Nanobody side chains at a monooxygenase surface

The target, a monooxygenase or one domain of it: MSKKILQINFKFKVPRTDYEKATFDQFAKPIANVKGLLWKVWIINEEKKEAGGIYLFNDESSLKAYIEGNIVAEVMKHPALSDIDAKIFDVMDKHSNVTHGPIG

The starting binder, a nanobody of 118 residues: QVQLQESGGGLVQAGGSLRLSCAASAAVSEFAVYGWYRQAPGKERAAAAAANKRGDTFAADSVKGRFTISRDNAKNTVYLQMNSLKPEDTAVYYCAALYYSGELKIYWGQGTQVTVSS

Folding the sequences together gives this model.
Amino acid sequence: MSKKILQINFKFKVPRTDYEKATFDQFAKPIANVKGLLWKVWIINEEKKEAGGIYLFNDESSLKAYIEGNIVAEVMKHPALSDIDAKIFDVMDKHSNVTHGPIG
Amino acid sequence: QVQLQESGGGLVQAGGSLRLSCAASAAVSEFAVYGWYRQAPGKERAAAAAANKRGDTFAADSVKGRFTISRDNAKNTVYLQMNSLKPEDTAVYYCAALYYSGELKIYWGQGTQVTVSS
């Protein structure tokens, strides 16, 4: 089964420190237990008030189960977030391995 | 490309009810997340109610117990039942859905105006 990348980006409407505090317990801890998630890198651009994450999933079915679950639904309705964008990518294995991508 | 079209908005007295409909060009049973968002004058768009594919529902605190999201898979339609309406519920209401069919994307409707008179 081929691995998949999920990229979710959004704007956040609170100071960075409030964003970090709110998301640690509400999202980071539950996301650590997501079945089929190999890793997530949390990304932020404080100046533009943009944040999100890049997720590596073991397969498409695990990724699909995640986006259909409660965590993504909570992101989509969260009052402190806006302009939500979500994309799925295949992993280019050869290029990623040559450049030391952490694809497993 | 998924199209979403809202209907059922209008003018209603405080305390009244409205039911919004969102007709979809794709199977609503396959939406990963579907929801209703609203934008009041001078405010940013915010979620009113949402649901995941299993039908677990979520509502903003300001509408909890008054608004109910549902769907009808046979009619490819998402609903928002709004009861006990208040003037502060006045907004443009948008249907939105997160859908994966070869591409993962959030689709938005064009919006329908709800005006609650005191």

The site centres on a helical stretch of the target from E60 to K77, where hydrophobic I67, V72, A73 and M76 lie among charged and polar residues. Beside it are I84, in a loop, and the strand residues A86, K87 and I88. The binder meets this surface with all three of its binding loops (CDR1, CDR2 and CDR3) and part of its framework. Residues are numbered sequentially along each chain, without an antibody numbering scheme.

Every structure and binding effect here is computed, and none is measured. Each candidate makes one or two changes to the binder and is compared with the best design so far.

Candidate 1. For the variant with R54Y and F58L, both in CDR2, predicted affinity rises over that of the starting design. R54 only grazes target N70, whereas Y54 packs against E68 and hydrogen-bonds to it. L58 keeps the contacts of F58 with target A73 and K77 and trades N70 for E74. Binder N52 also gains target G69, while binder L104 loses K87. The new hydrogen bond may help, but the credit cannot be divided between the changes. Both are carried forward.

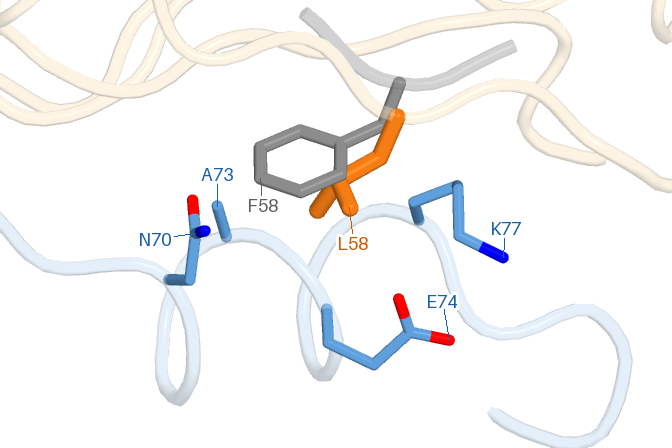
F58L beside target N70, A73, E74 and K77, with the old side chain gray, the new one orange and target residues blue. Each close-up shows one of several predicted models, with close polar atoms joined by dashes; the text follows the consensus of the predictions, so the two can differ.

Candidate 2. With A32V in CDR1, the binder's hold is expected to loosen sharply. The methyl group of A32 rests against target I67 and E68, but with valine no reliable binding pose emerges. A side chain that branches so near the backbone may need more room than this spot offers. Alanine stays.

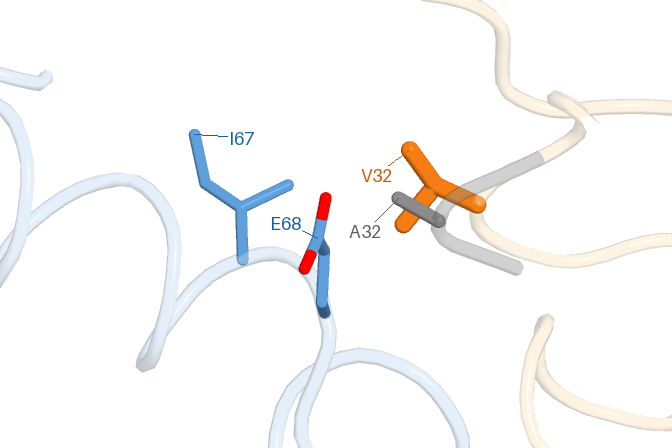
A32V beside target I67 and E68.

Candidate 3. On making L58F in CDR2 and Y100L in CDR3, predicted binding goes down. F58 returns to target N70 and leaves E74, and binder N52 loses G69. L100 still packs on target I67 and I88, but gives up the tyrosine's packing and hydrogen bond with E60. Either change could be responsible, and neither is kept.

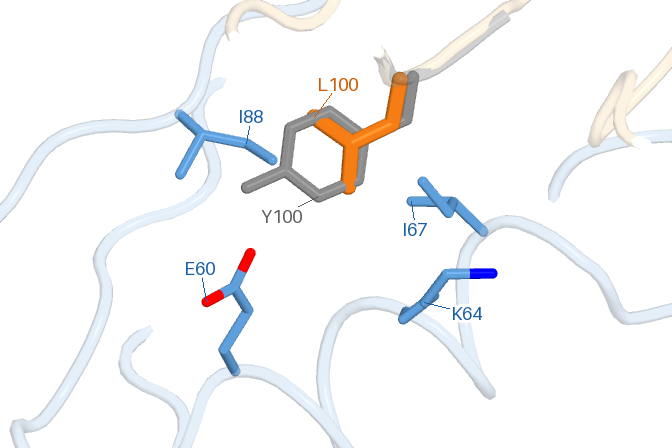
Y100L among target E60, K64, I67 and I88.

Candidate 4. The model suggests that L104S in CDR3 leaves affinity far lower than before. Leucine lies against target I67, A86 and I88, a hydrophobic patch spanning helix and strand. The serine variant has no dependable pose, plausibly because a short polar side chain cannot cover that patch. Leucine stays.

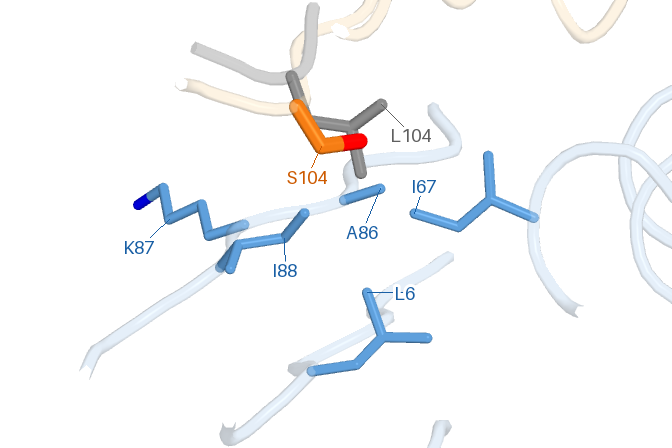
L104S near target I67, A86, K87 and I88.

Candidate 5. Following N52G in CDR2, predicted binding is greatly reduced. Asparagine packs on target G69 and hydrogen-bonds to N70, while glycine only brushes E68 and A73. Binder K53 and D56 gain backbone hydrogen bonds with E68 and N70 respectively, but Y54 loses its bond to E68. The loop seems to rearrange without making up for the missing side chain, and the change is dropped.

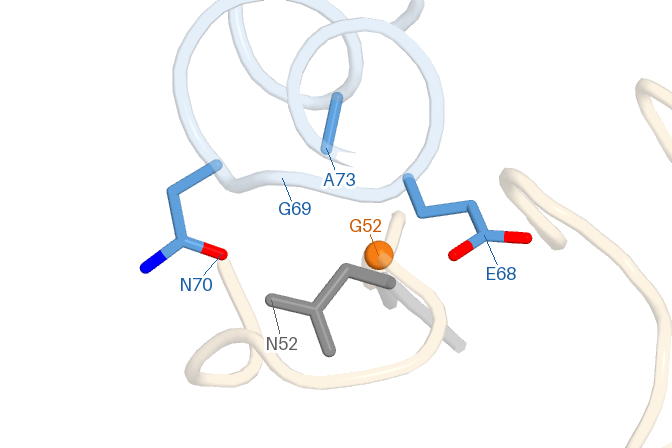
N52G beside target E68, G69, N70 and A73.

Candidate 6. For the A32M variant, computed affinity falls steeply. No credible pose remains to replace the one in which alanine meets target I67 and E68. Methionine is flexible and unbranched, so the difficulty is probably volume as much as branching. It is not kept.

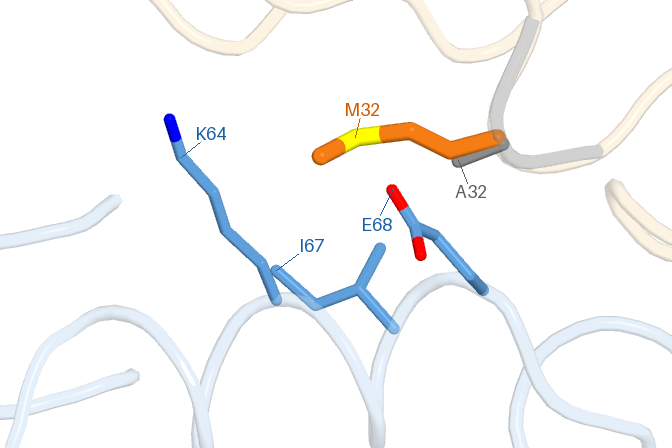
A32M near target K64, I67 and E68.

Candidate 7. With L98S in CDR3, the modelled hold on the target loosens greatly. Leucine packs against target M76, as do binder V33 and I106, and with serine the complex cannot be placed with confidence. The methionine likely needs hydrophobic neighbours long enough to reach it. Leucine stays.

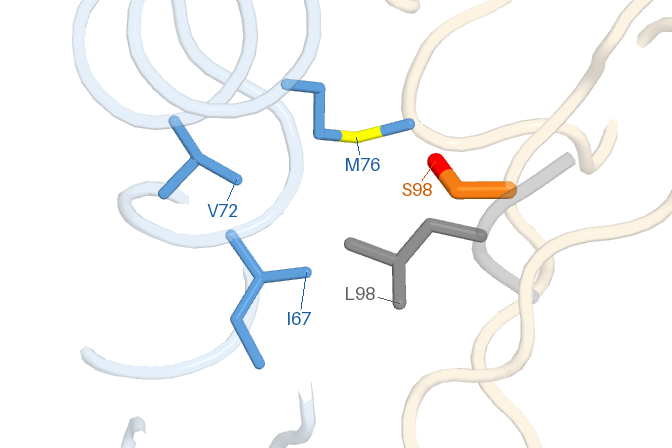
L98S near target I67, V72 and M76.

Candidate 8. On making A50Y in CDR2, predicted binding goes down sharply. Alanine hardly reaches target K77, whereas tyrosine packs on A73 and K77 and hydrogen-bonds to E74. However, binder N52 loses G69 and binder L58 loses A73. The ring may crowd its neighbours out of place, a reminder that new contacts can cost old ones. The change is dropped.

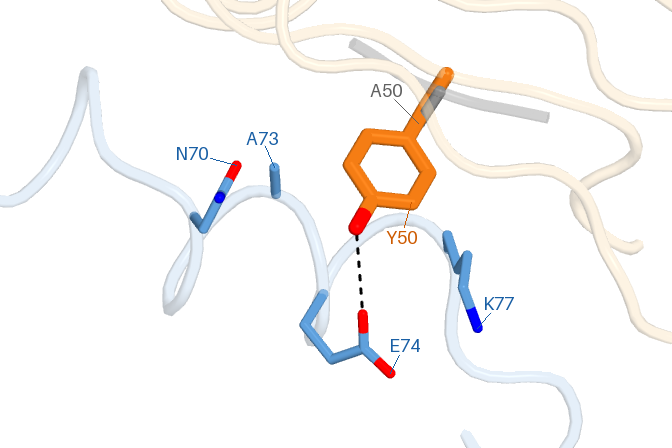
A50Y among target N70, A73, E74 and K77.

Candidate 9. The model suggests that L98V leaves affinity much lower. Valine is hydrophobic like the leucine that touches target M76, yet it yields no trustworthy pose. Taken with serine, this suggests that the position needs leucine's reach and shape as well as its nonpolar character. L98 remains.

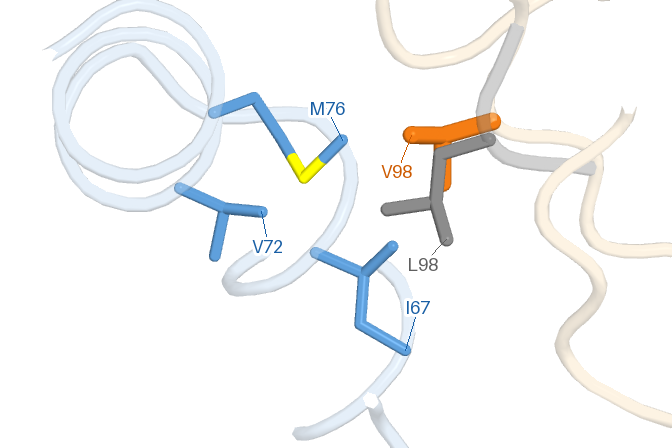
L98V near target I67, V72 and M76.

Candidate 10. Following N52H, predicted binding is reduced. Histidine packs on target E68, G69, N70 and A73 and hydrogen-bonds to the backbone of E68, but the asparagine's bond to N70 is gone. Glycine also lacks that side-chain bond, so it may matter more than broad contact does. Histidine's packing could explain its smaller loss. Asparagine stays.

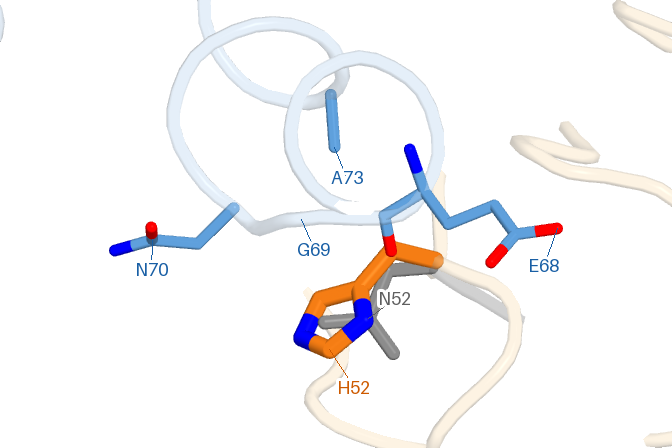
N52H beside target E68, G69, N70 and A73.

Candidate 11. For the A32H variant, predicted affinity falls a long way. The snug contact of alanine with target I67 and E68 gives way to an uncertain pose. Histidine could in principle hydrogen-bond to a glutamate, but its ring presumably does not fit. The change is dropped.

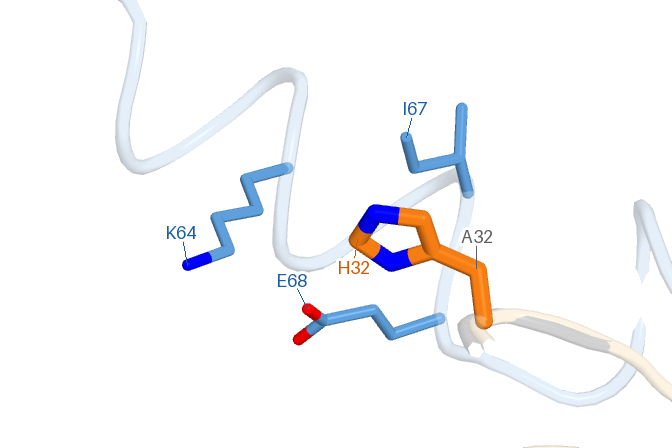
A32H laid onto the earlier design's pose, near target K64, I67 and E68.

Candidate 12. With Y100F, the binder's hold is expected to loosen markedly. Removing the hydroxyl removes the hydrogen bond to target E60, and the ring keeps no stable contact even with I67 or I88. The hydroxyl may anchor the ring in place. Leucine also lacks it, yet keeps both isoleucine contacts and loses less in candidate 3, a difference the contacts do not explain. Tyrosine stays.

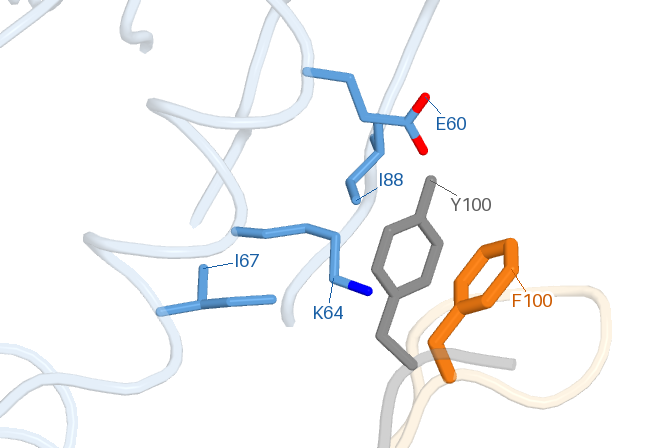
Y100F among target E60, K64, I67 and I88.

Candidate 13. On making Y100G and L104E together, predicted binding goes down steeply, and no reliable pose is found. Both original side chains pack on target I67 and I88. Glycine removes one of them, along with its bond to E60, and glutamate brings a charge to the hydrophobic patch. Either could be damaging, and both are discarded.

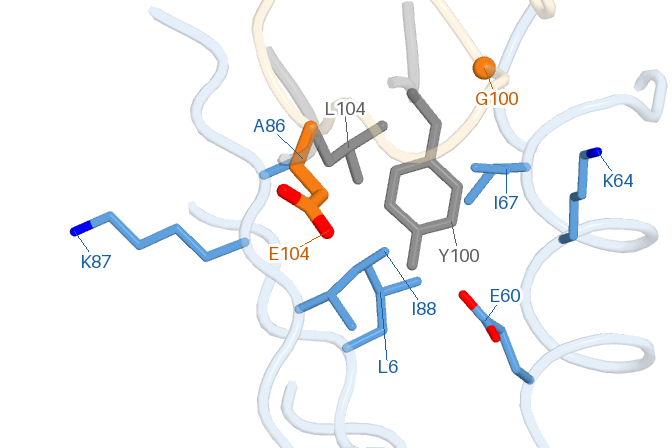
Y100G and L104E laid onto the earlier design's pose, near target E60, I67, A86 and I88.

Candidate 14. The model suggests that L104F leaves affinity far lower. Phenylalanine is hydrophobic, but no convincing pose places it where leucine meets target I67, A86 and I88. Since the smaller serine also fares poorly, this patch appears to select for size and shape. L104 remains.

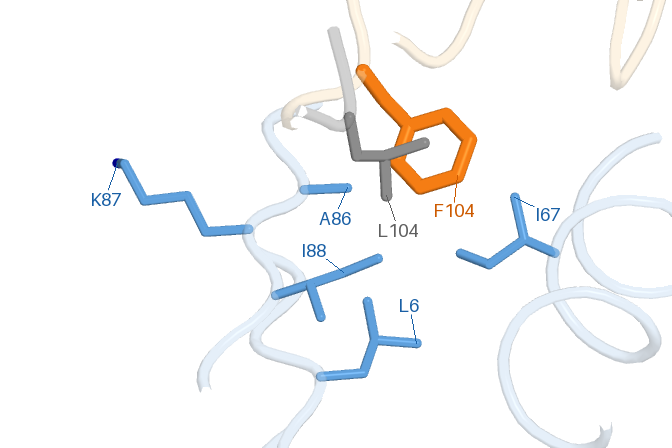
L104F near target L6, I67, A86 and I88.

Candidate 15. Following A32Y, predicted binding is greatly reduced, again without a dependable pose. Valine, methionine, histidine and tyrosine differ in chemistry, but all are larger than alanine. The simplest inference is that the binder sits too close to target I67 and E68 for anything bulkier. Alanine stays.

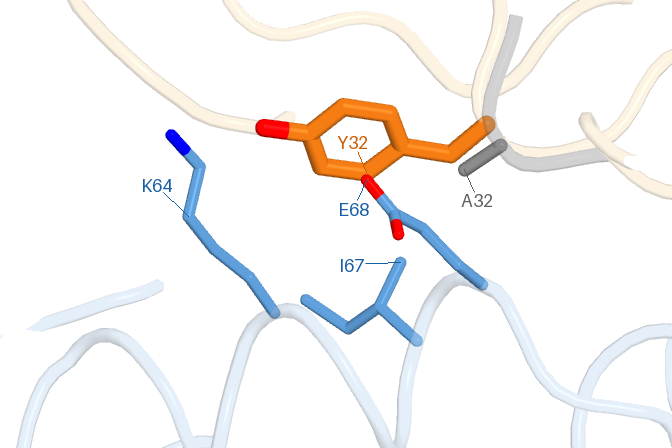
A32Y near target K64, I67 and E68.

Candidate 16. For the A50V variant, predicted affinity rises substantially. Where alanine only skims target K77, valine packs on both K77 and A73, and no other contact is lost. It seems to fill a small gap without the crowding suspected for tyrosine. Although lysine is charged at its tip, its hydrocarbon stem makes a good partner for a nonpolar side chain. The change is carried forward into the new best design so far.

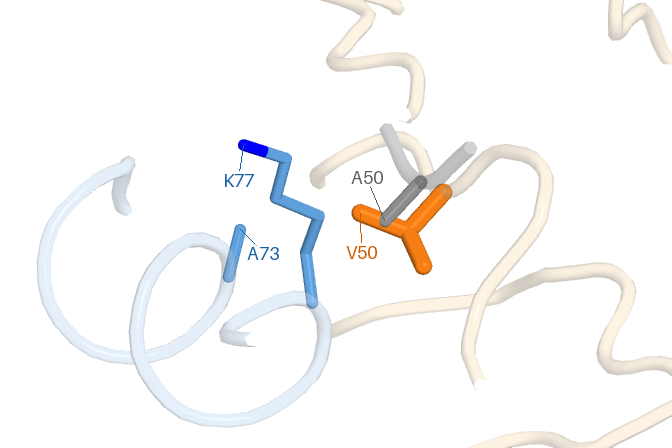
A50V beside target A73 and K77.

Candidate 17. With L58S and L104G, the modelled hold loosens greatly. S58 keeps target K77 but loses A73 and E74, while G104 merely brushes A86, K87 and I88. Binder V50 also loses A73. New packing of binder E44 on K13, L98 on I67 and Y100 on K64 does not compensate. Stripping hydrophobic bulk from two loops is the likely cause, though their shares are unknown. Neither change is kept.

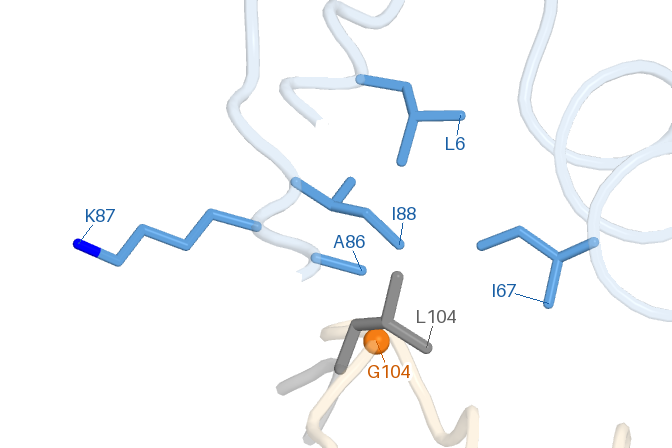
L104G near target I67, A86, K87 and I88.

Candidate 18. On making L98R and L104I, predicted binding goes down sharply, and the pose becomes uncertain. Arginine puts a long, charged side chain where leucine meets target M76. Isoleucine moves a branch closer to the backbone at the patch formed by I67, A86 and I88. This pair alone cannot show which matters more, and both are dropped.

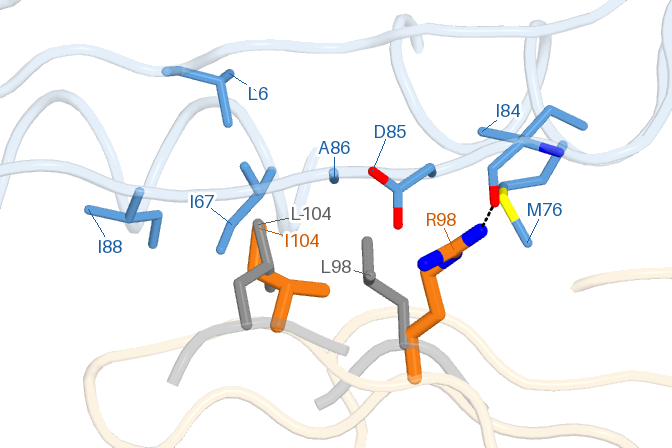
L98R and L104I near target I67, M76, A86 and I88.

Candidate 19. The model suggests that L104I alone leaves affinity lower than before. Isoleucine keeps target I67, A86 and I88 and adds K87, and binder Y100 gains K64, but L98 loses M76. The altered branching may shift CDR3 away from the methionine. This milder loss also suggests that L98R contributes to the larger one in candidate 18. Leucine stays.

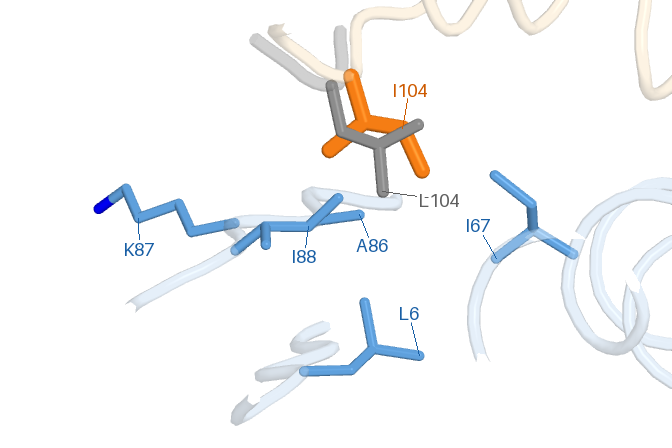
L104I beside target I67, A86, K87 and I88.

The best design overall is candidate 16, which carries A50V, R54Y and F58L. It is predicted to bind far better than the starting design, and its interface is modelled with confidence.

Its sequence: QVQLQESGGGLVQAGGSLRLSCAASAAVSEFAVYGWYRQAPGKERAAAAVANKYGDTLAADSVKGRFTISRDNAKNTVYLQMNSLKPEDTAVYYCAALYYSGELKIYWGQGTQVTVSS

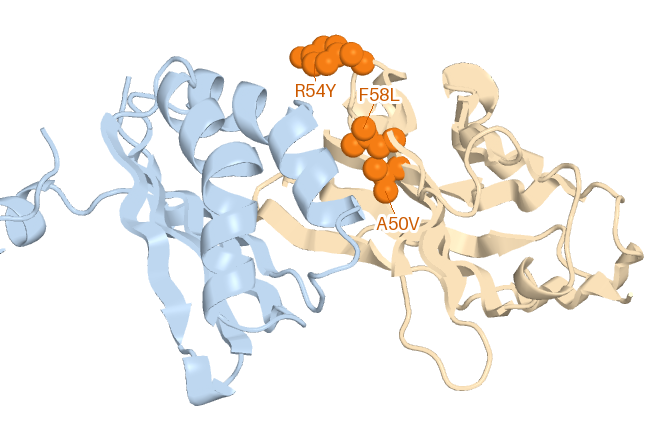
The final complex, with the target pale blue, the binder pale orange and side chains that differ from the start shown as orange spheres.

Against this target, the predictions favor closely fitted hydrophobic side chains supported by well-placed hydrogen bonds. In CDR3, they favor leucine at 98 against target M76, leucine at 104 against I67, A86 and I88, and tyrosine at 100, which joins packing with a bond to E60. In CDR1, position 32 is best left as alanine. In CDR2, they favor valine at 50 against target A73 and K77 and asparagine at 52 for its bond to N70, with Y54 and L58 supported only as a pair.

Other contacts persist but are untested. Binder V33 and I106 pack around target M76, Y37 bonds to its backbone, and A47 rests on K77. Binder E44 and K53 form salt bridges with K13 and E68 respectively, although K53 also lies near the like charge of target K64.

The predictions argue against extra bulk at 32, a large ring at 50, replacing the hydrogen-bonding side chains at 52 and 100, and shortening or reshaping the leucines at 98 and 104. They most clearly favor modest growth where a side chain falls just short of the target, provided its neighbours keep their contacts.